A lone leucine sat among mostly polar and charged neighbours at the chosen site on the target, a nuclear transport factor 2 family protein from Glutamicibacter. A helical minibinder of 68 residues was modelled against this largely helical surface. All structures and binding effects here came from computation rather than experiment.

Target sequence: MQVDIPGNCGNAPRHQIIIGIIEALHAKDLQALHERCAEDVRWEIAGSGKITGFEAIAQWAKSGTPTDSLKFSSVLTHGKEGSVDGICTDDSGASTHFSHVFQFASAGKNAKLKAVRSYFIPAAS

Starting binder: SKEEVKRLIKIMKSLAKKAKSKKQRKEAIKIIMKILRSLVKSGLISEEESQDLFFSLFMMIREAAANQ

In silico complex, binder last:
Amino acid sequence: MQVDIPGNCGNAPRHQIIIGIIEALHAKDLQALHERCAEDVRWEIAGSGKITGFEAIAQWAKSGTPTDSLKFSSVLTHGKEGSVDGICTDDSGASTHFSHVFQFASAGKNAKLKAVRSYFIPAAS
Amino acid sequence: SKEEVKRLIKIMKSLAKKAKSKKQRKEAIKIIMKILRSLVKSGLISEEESQDLFFSLFMMIREAAANQ
Repeated sequence: MQVDIPGNCGNAPRHQIIIGIIEALHAKDLQALHERCAEDVRWEIAGSGKITGFEAIAQWAKSGTPTDSLKFSSVLTHGKEGSVDGICTDDSGASTHFSHVFQFASAGKNAKLKAVRSYFIPAAS
Repeated sequence: SKEEVKRLIKIMKSLAKKAKSKKQRKEAIKIIMKILRSLVKSGLISEEESQDLFFSLFMMIREAAANQ
């Protein structure tokens, strides 16, 4: 899986944390996801539903189509919150625009992920 | 070396089945992650095999908890 991060993202640990969570999701790196998630983490997929708890998130991650490339456009953090957007391409060549909004338990770098709200929009063919 | 991998998998399965308390389940997961990371770093298993094993062992821990 190829990953492209904007050169002006900076070196802030919080930026690397939210990038790392989305990288782990697409790479199906369940160990990395487990390290970042609270036990009662909630993952809302806009227009689809809510996934509660790490077990359900792990099942969801494993069921996804393999990702060939992951390109980030914006990476933003403020306090307990963060967001990313970009585009990913699966192994069939289909592209999806994404946006994720993150909420952590605290502003500390060891804080667990409490909630995510994600938007996925298929790119026009 | 294949024998080593088989023995470590057996140990991890035993840890998953023996974890009775919430604290023991957290500790078992931590130990399992350390073992899997070491096996990947040593080249004895792939990253994909490691994630498949982690998922299976995690589900085994959840099943054992549900049967208490």

The binder's third helix supplied most of the starting interface, with Phe54 and Phe55 both touching that leucine, the target's Leu30. Its second helix reached the target's Gln31 and Glu35. Both chains have a Phe54, so the two need keeping apart. Every mutation was made in the binder, and each variant was built on and compared with the incumbent, the best design up to that point.

## Variant 1

For the Leu53Ile/Arg62Met variant, we expected weaker binding than the starting design's. Binder Arg62 had lain against the target's Glu55 and formed a salt bridge with it, which neutral methionine cannot do. Leu53 had no lasting target contact. The lost charge was a plausible cause, but the variant could not be placed reliably on the target.

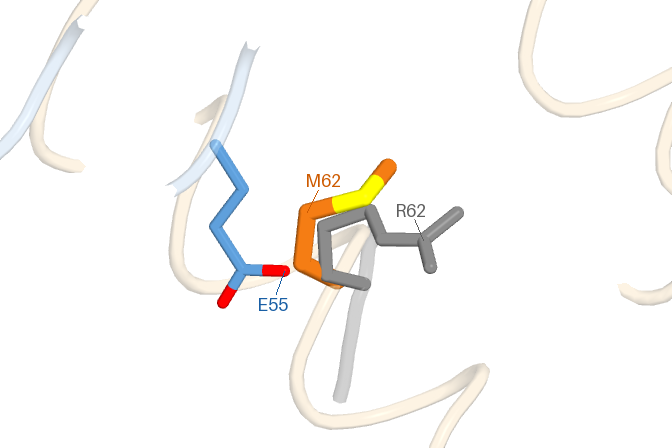
Arg62Met beside target Glu55, with the old side chain in gray, the new one in orange and the target's residues in blue. The close-ups each come from a single predicted structure, whose polar contacts are dashed; some don't hold up in repeat predictions, and the text doesn't count them.

## Variant 2

The Phe55Val/Met59Ser variant's predicted affinity fell sharply. Binder Phe55 had spanned the target's Leu30, Ala58, Gln59 and Lys62, while Met59 rested on target Glu55. Both replacements were smaller and probably left that surface poorly covered, although no dependable model of the complex emerged.

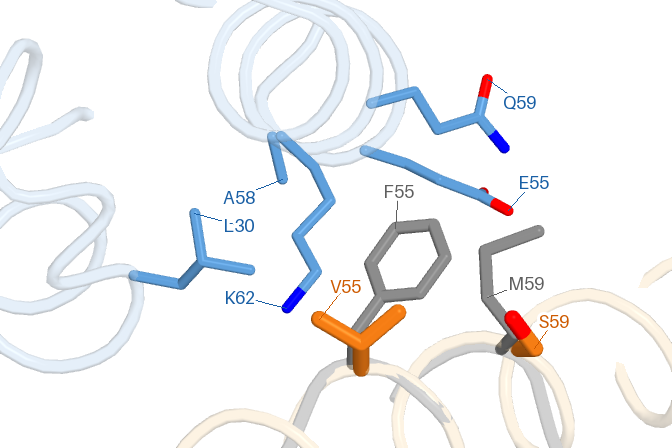
Phe55Val/Met59Ser with target Leu30, Glu55, Ala58, Gln59 and Lys62.

## Variant 3

When Phe55Leu/Glu63Lys was introduced, the complex was predicted to be much weaker. Its geometry was uncertain. Binder Glu63 had made no steady contact, so suspicion fell on position 55: leucine is hydrophobic but lacks the broad ring that had reached from target Leu30 to Lys62. The charge reversal could also have contributed.

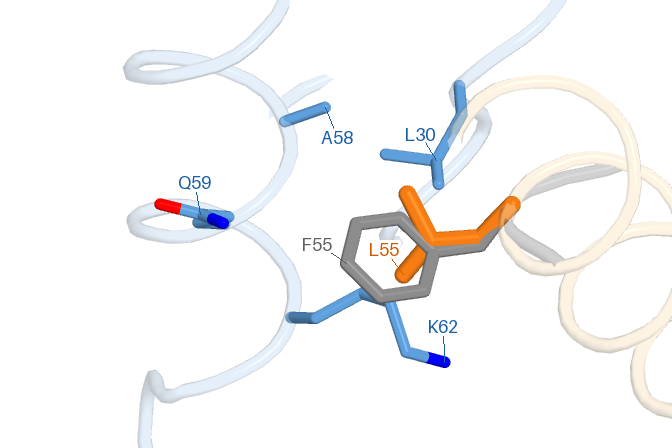
Phe55Leu overlaid on the incumbent's pose, with target Leu30, Ala58, Gln59 and Lys62.

## Variant 4

Phe54Met/Phe55Ile on the binder sent computed binding far below the incumbent's. Binder Phe54 had nestled against the target's Leu30, Gln31 and His34, so this pair removed both rings around Leu30. No convincing pose was found, suggesting that hydrophobicity without the right shape was insufficient.

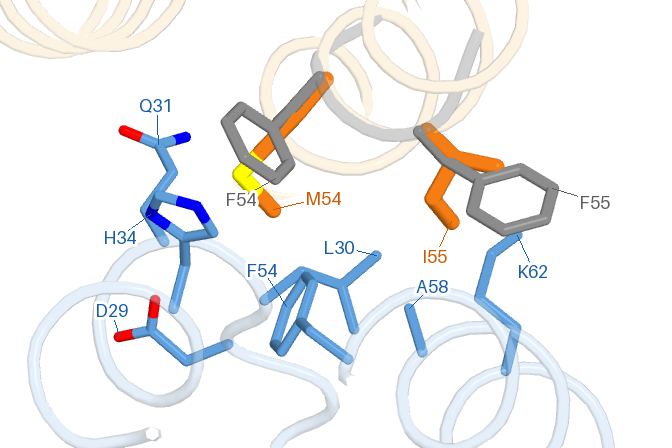
Phe54Met/Phe55Ile overlaid on the incumbent's pose, near target Leu30, Gln31, His34 and Ala58.

## Variant 5

For Phe54Gln/Met59Gln, we expected much weaker binding than the incumbent's. Polar amides replaced the nonpolar side chains that had covered target Leu30, Gln31, His34 and Glu55. Burying an amide is costly unless it finds hydrogen-bond partners, a possible explanation that the unresolved pose could not confirm.

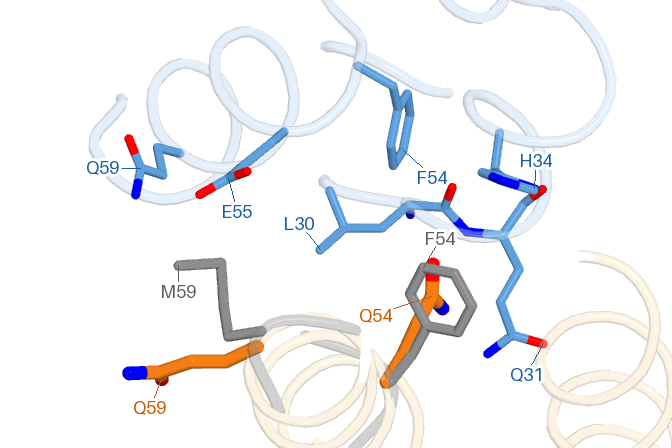
Phe54Gln/Met59Gln overlaid on the incumbent's pose, near target Leu30, Gln31, His34 and Glu55.

## Variant 6

The Leu36Val/Phe54Tyr variant's modelled affinity dropped steeply. Binder Leu36 and Phe54 had both leaned on target Gln31. Valine has less reach than leucine, and tyrosine's hydroxyl may have lacked room or a partner. With no trustworthy complex, the two effects could not be separated.

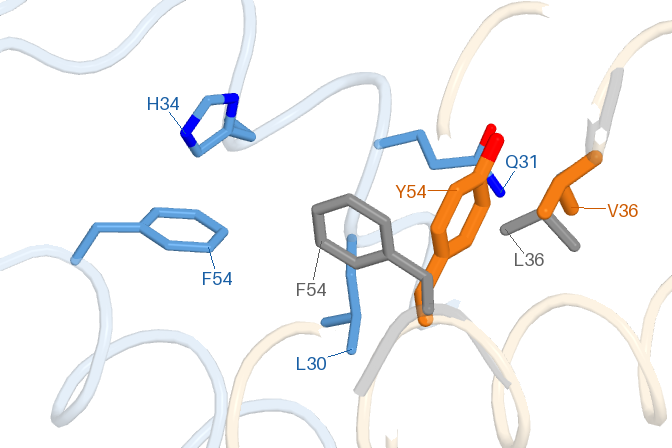
Leu36Val/Phe54Tyr overlaid on the incumbent's pose, with target Leu30, Gln31, His34 and Phe54.

## Variant 7

With Gln51Ser/Phe55Leu, the predicted complex was weaker. Binder Gln51 had hydrogen-bonded to target Asp29 and to the backbone of Leu30 and Gln31, a network that serine is probably too short to reproduce. The binding mode was again unclear, and the contacts did not explain why this pair cost less than the earlier one containing Phe55Leu.

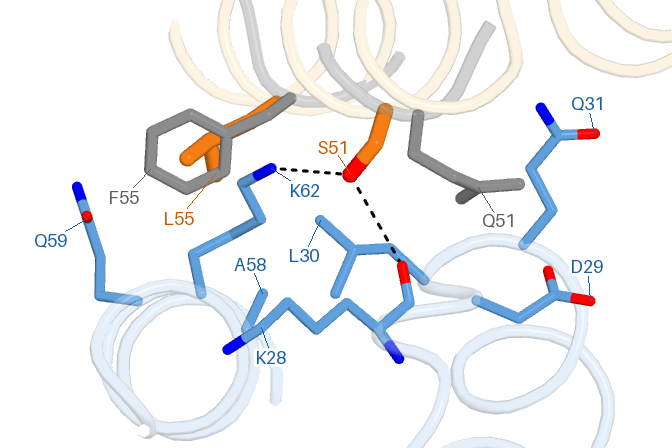
Gln51Ser/Phe55Leu with target Asp29, Leu30, Gln31, Ala58 and Lys62.

## Variant 8

Arg37Lys/Phe58Tyr on the binder raised predicted binding far above the incumbent's. Lys37 kept the salt bridge to target Glu35. Tyr58 kept the old ring's contacts with target Phe54 and Glu55 and added His34, so an aromatic with a polar tip may have suited this mixed surface.

Elsewhere, binder Gln51 settled against target Gln31 and the two Phe54 residues met, although binder Glu47 came close to the like-charged target Asp29. Neither mutation was tested alone, so the credit belonged to the pair. Both were carried forward in the new incumbent.

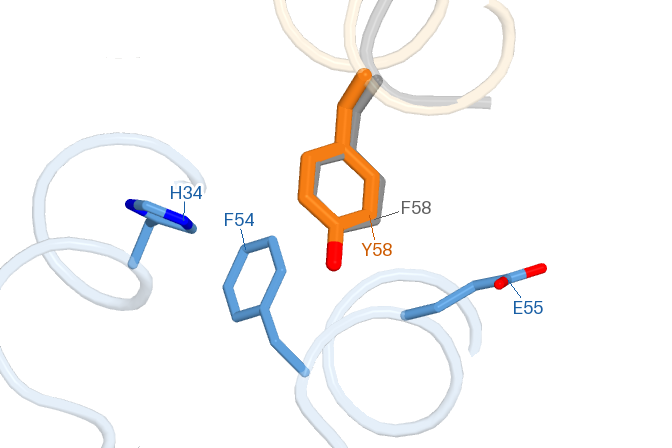
Phe58Tyr with target His34, Phe54 and Glu55.

## Variant 9

For Lys13Glu/Met33Ile, we expected binding well below the new incumbent's. Binder Met33 had stretched across target Gln31, His34 and Glu35, which shorter, branched isoleucine might struggle to do. Lys13, in the first helix, had no regular target contact, but its charge reversal could have acted indirectly. The variant's placement remained uncertain.

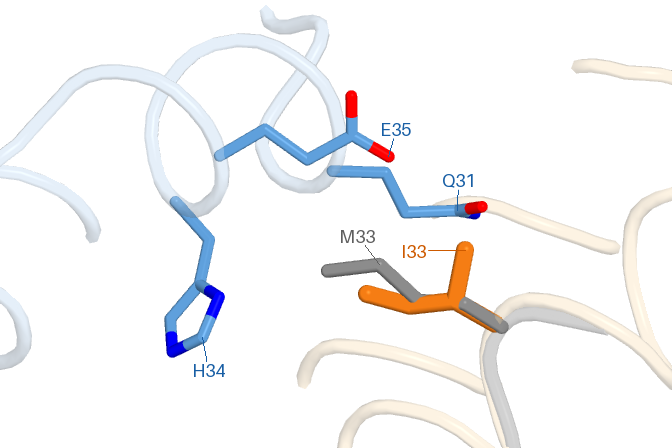
Met33Ile overlaid on the incumbent's pose, with target Gln31, His34 and Glu35.

## Variant 10

The Gln51Ile/Arg62Met variant's computed affinity decreased greatly. Isoleucine's side chain cannot make binder Gln51's hydrogen bonds to target Asp29 and the adjoining backbone, and methionine cannot keep Arg62's salt bridge to target Glu55. Losing both polar anchors probably mattered, though no reliable pose was available to show it.

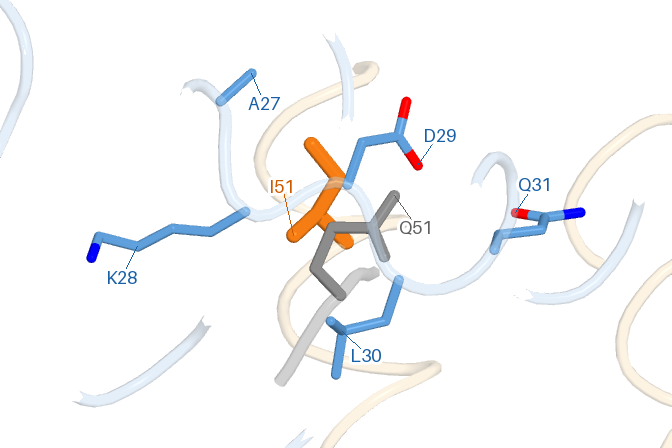
Gln51Ile with target Lys28, Asp29, Leu30 and Gln31.

## Variant 11

When Lys26Asp/Met59Ile was introduced, the modelled complex was tighter. Binder Ile59 rested on target Glu55 as methionine had, and position 26 had no persistent target contact before or after. Binder Lys22 even lost a salt bridge to target Glu39, so the contacts did not account for the gain. Isoleucine's lower flexibility might have helped. This variant became the incumbent, retaining the two earlier mutations.

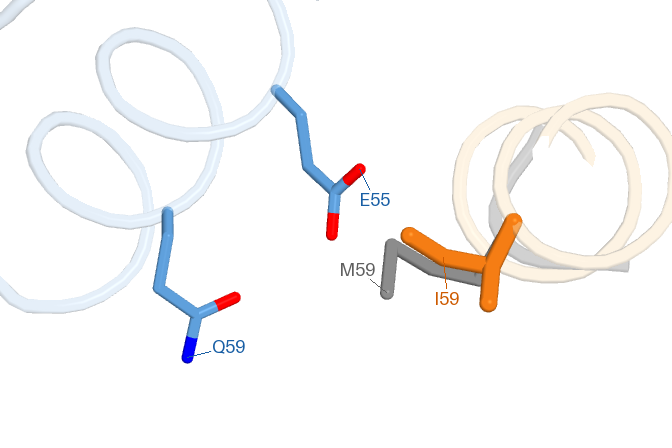
Met59Ile with target Glu55 and Gln59.

## Variant 12

Ser50Ala/Phe55Gln on the binder pushed predicted binding far down. Alanine lacks the hydroxyl through which binder Ser50 had hydrogen-bonded to target Gln31, and glutamine put a polar group where a ring had covered target Leu30 and Ala58. Either loss could have contributed, and the complex could not be modelled with confidence.

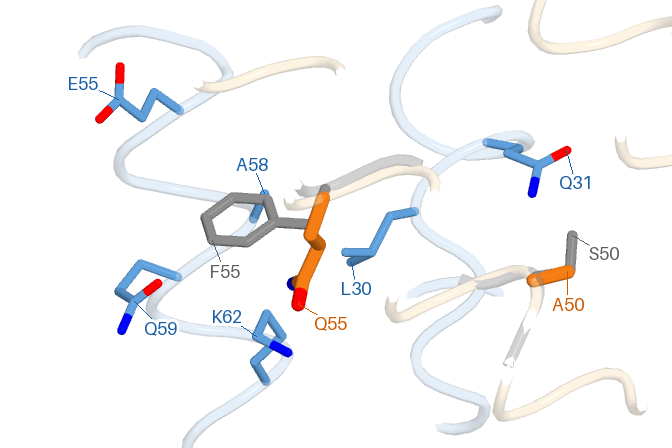
Ser50Ala/Phe55Gln overlaid on the incumbent's pose, near target Leu30, Gln31, Ala58 and Lys62.

## Variant 13

For Met33His/Phe55Val, we expected far weaker binding than the incumbent's. Binder His33 kept target Gln31 but lost His34 and Glu35. Val55 reached only target Leu30, giving up Ala58, Gln59 and Lys62. Both footprints had shrunk, supporting the inference that these positions needed reach as well as suitable chemistry.

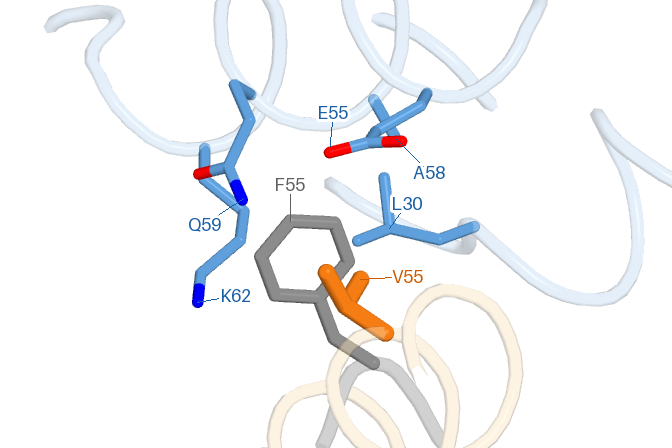
Phe55Val with target Leu30, Ala58, Gln59 and Lys62.

## Variant 14

The Lys22Phe/Ile59Leu variant's predicted affinity decreased. Binder Lys22 had only grazed target Glu39, and phenylalanine made no steady contact there. Leu59 still lay against target Glu55. These small differences did not settle the cause, which could have been leucine's different branching or the loss of a positive charge near an acid.

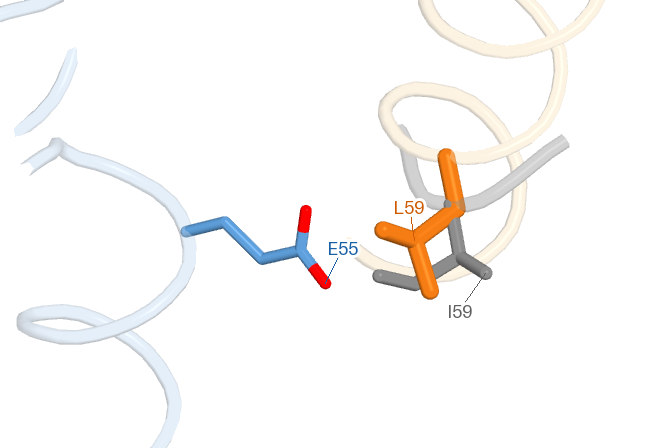
Ile59Leu beside target Glu55.

## Variant 15

With Lys22Arg/Phe55His, the computed complex was much weaker. Binder Arg22 did not engage the target. His55 held on to target Leu30 and Lys62 but lost Ala58 and Gln59. The contact between the two Phe54 residues also disappeared, as did binder Ile59's with target Glu55. A smaller, more polar ring apparently seated the third helix less well.

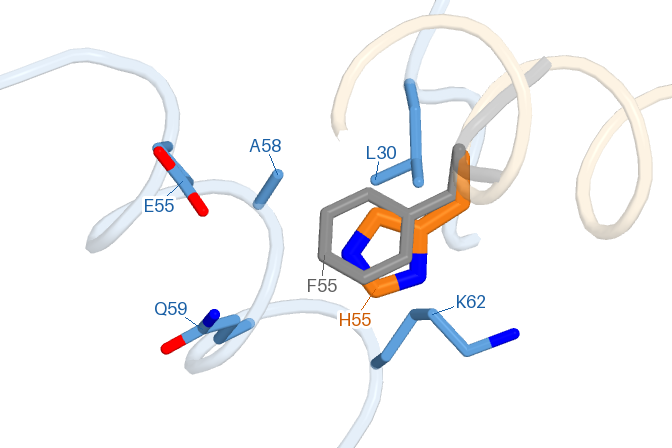
Phe55His with target Leu30, Glu55, Ala58, Gln59 and Lys62.

## Variant 16

Ile29Leu/Lys37Glu on the binder left predicted binding far below the incumbent's. Binder Ile29 had sat against target His34, which leucine merely brushed, and binder Met33 lost His34 too. Glu37 gave up the salt bridge to target Glu35, as expected when one acid is offered to another. Together these changes seemed to loosen the second helix's hold.

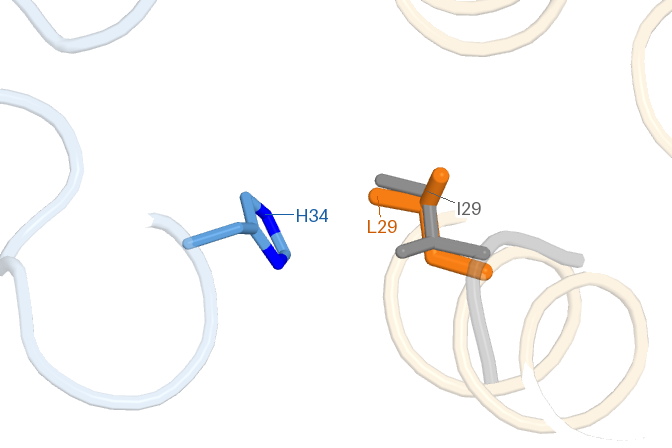
Ile29Leu beside target His34.

## Variant 17

For Met33Trp/Glu47Asn, we expected much weaker binding than the incumbent's. Asparagine removed binder Glu47's negative charge near target Asp29, which should in principle ease repulsion. Bulky, rigid tryptophan, however, may not have fitted where methionine followed target Gln31, His34 and Glu35. No credible pose emerged to test either idea.

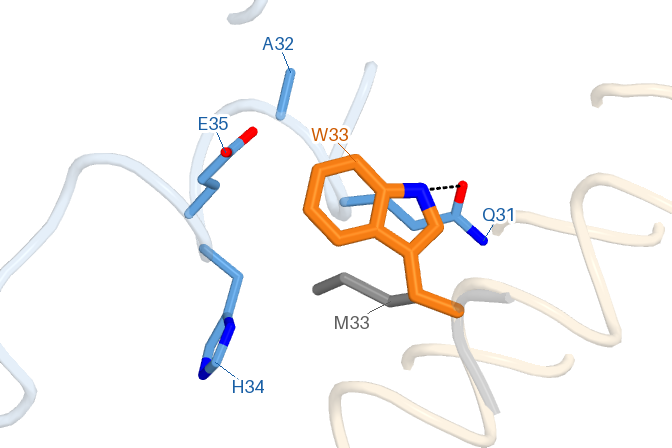
Met33Trp with target Gln31, Ala32, His34 and Glu35.

## Variant 18

The Lys22Arg/Asp52His variant's modelled affinity fell a long way. Binder Arg22 skimmed target Glu39 much as lysine had. Asp52 had formed a salt bridge with target Lys62, whereas histidine found no steady partner. That lost charge pair was the likelier cause, although it was not tested alone.

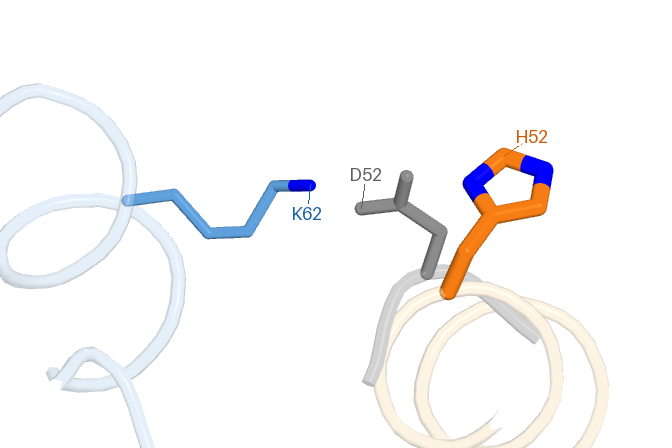
Asp52His beside target Lys62.

## The resulting design

The best design overall was variant 11, which carried Lys26Asp/Arg37Lys/Phe58Tyr/Met59Ile. It had a confidently modelled interface and was predicted to bind far better than the starting design.

Final binder: SKEEVKRLIKIMKSLAKKAKSKKQRDEAIKIIMKILKSLVKSGLISEEESQDLFFSLYIMIREAAANQ

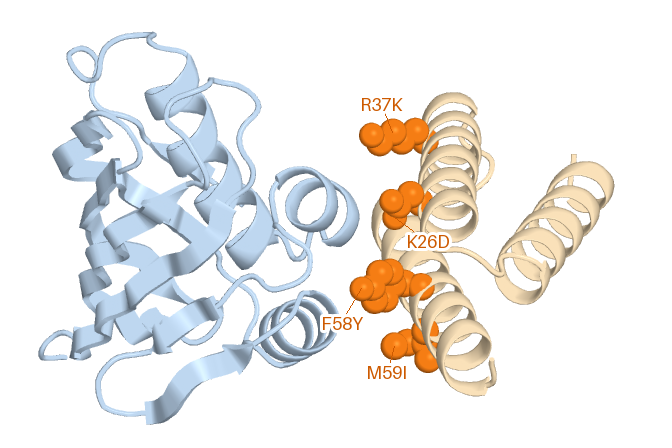
The whole final complex, with the target in pale blue, the binder in pale orange and side chains that differ from the start as orange spheres.

## What the predictions favored

The predictions favored an aromatic core on the binder's third helix: Phe54 and Phe55 around target Leu30, and Tyr58 against target His34, Phe54 and Glu55. Every variant that replaced binder Phe54 or Phe55 fared worse, though each also carried a second mutation. Beside this core, Ile59 covered target Glu55. On the second helix, the preferred design had Ile29 against target His34 and a long, flexible Met33 across target Gln31, His34 and Glu35.

Around these, the models favored matched polar partners: binder Ser50's hydroxyl for target Gln31, Gln51's amide for target Asp29 and the nearby backbone, an acid at 52 for target Lys62, and a positive charge at 37 for target Glu35. Binder Arg62 was also worth keeping, though its partner had shifted from target Glu55 to Glu39 in the final model.

The changes to avoid, on this computed evidence, were smaller or more polar side chains at 54 and 55, branched or ring-bearing ones at 33, an acid at 37, and loss of the hydrogen bonds or charges at 50, 51, 52 and 62. Whether relieving the like-charge contact between binder Glu47 and target Asp29 would help remained untested in isolation.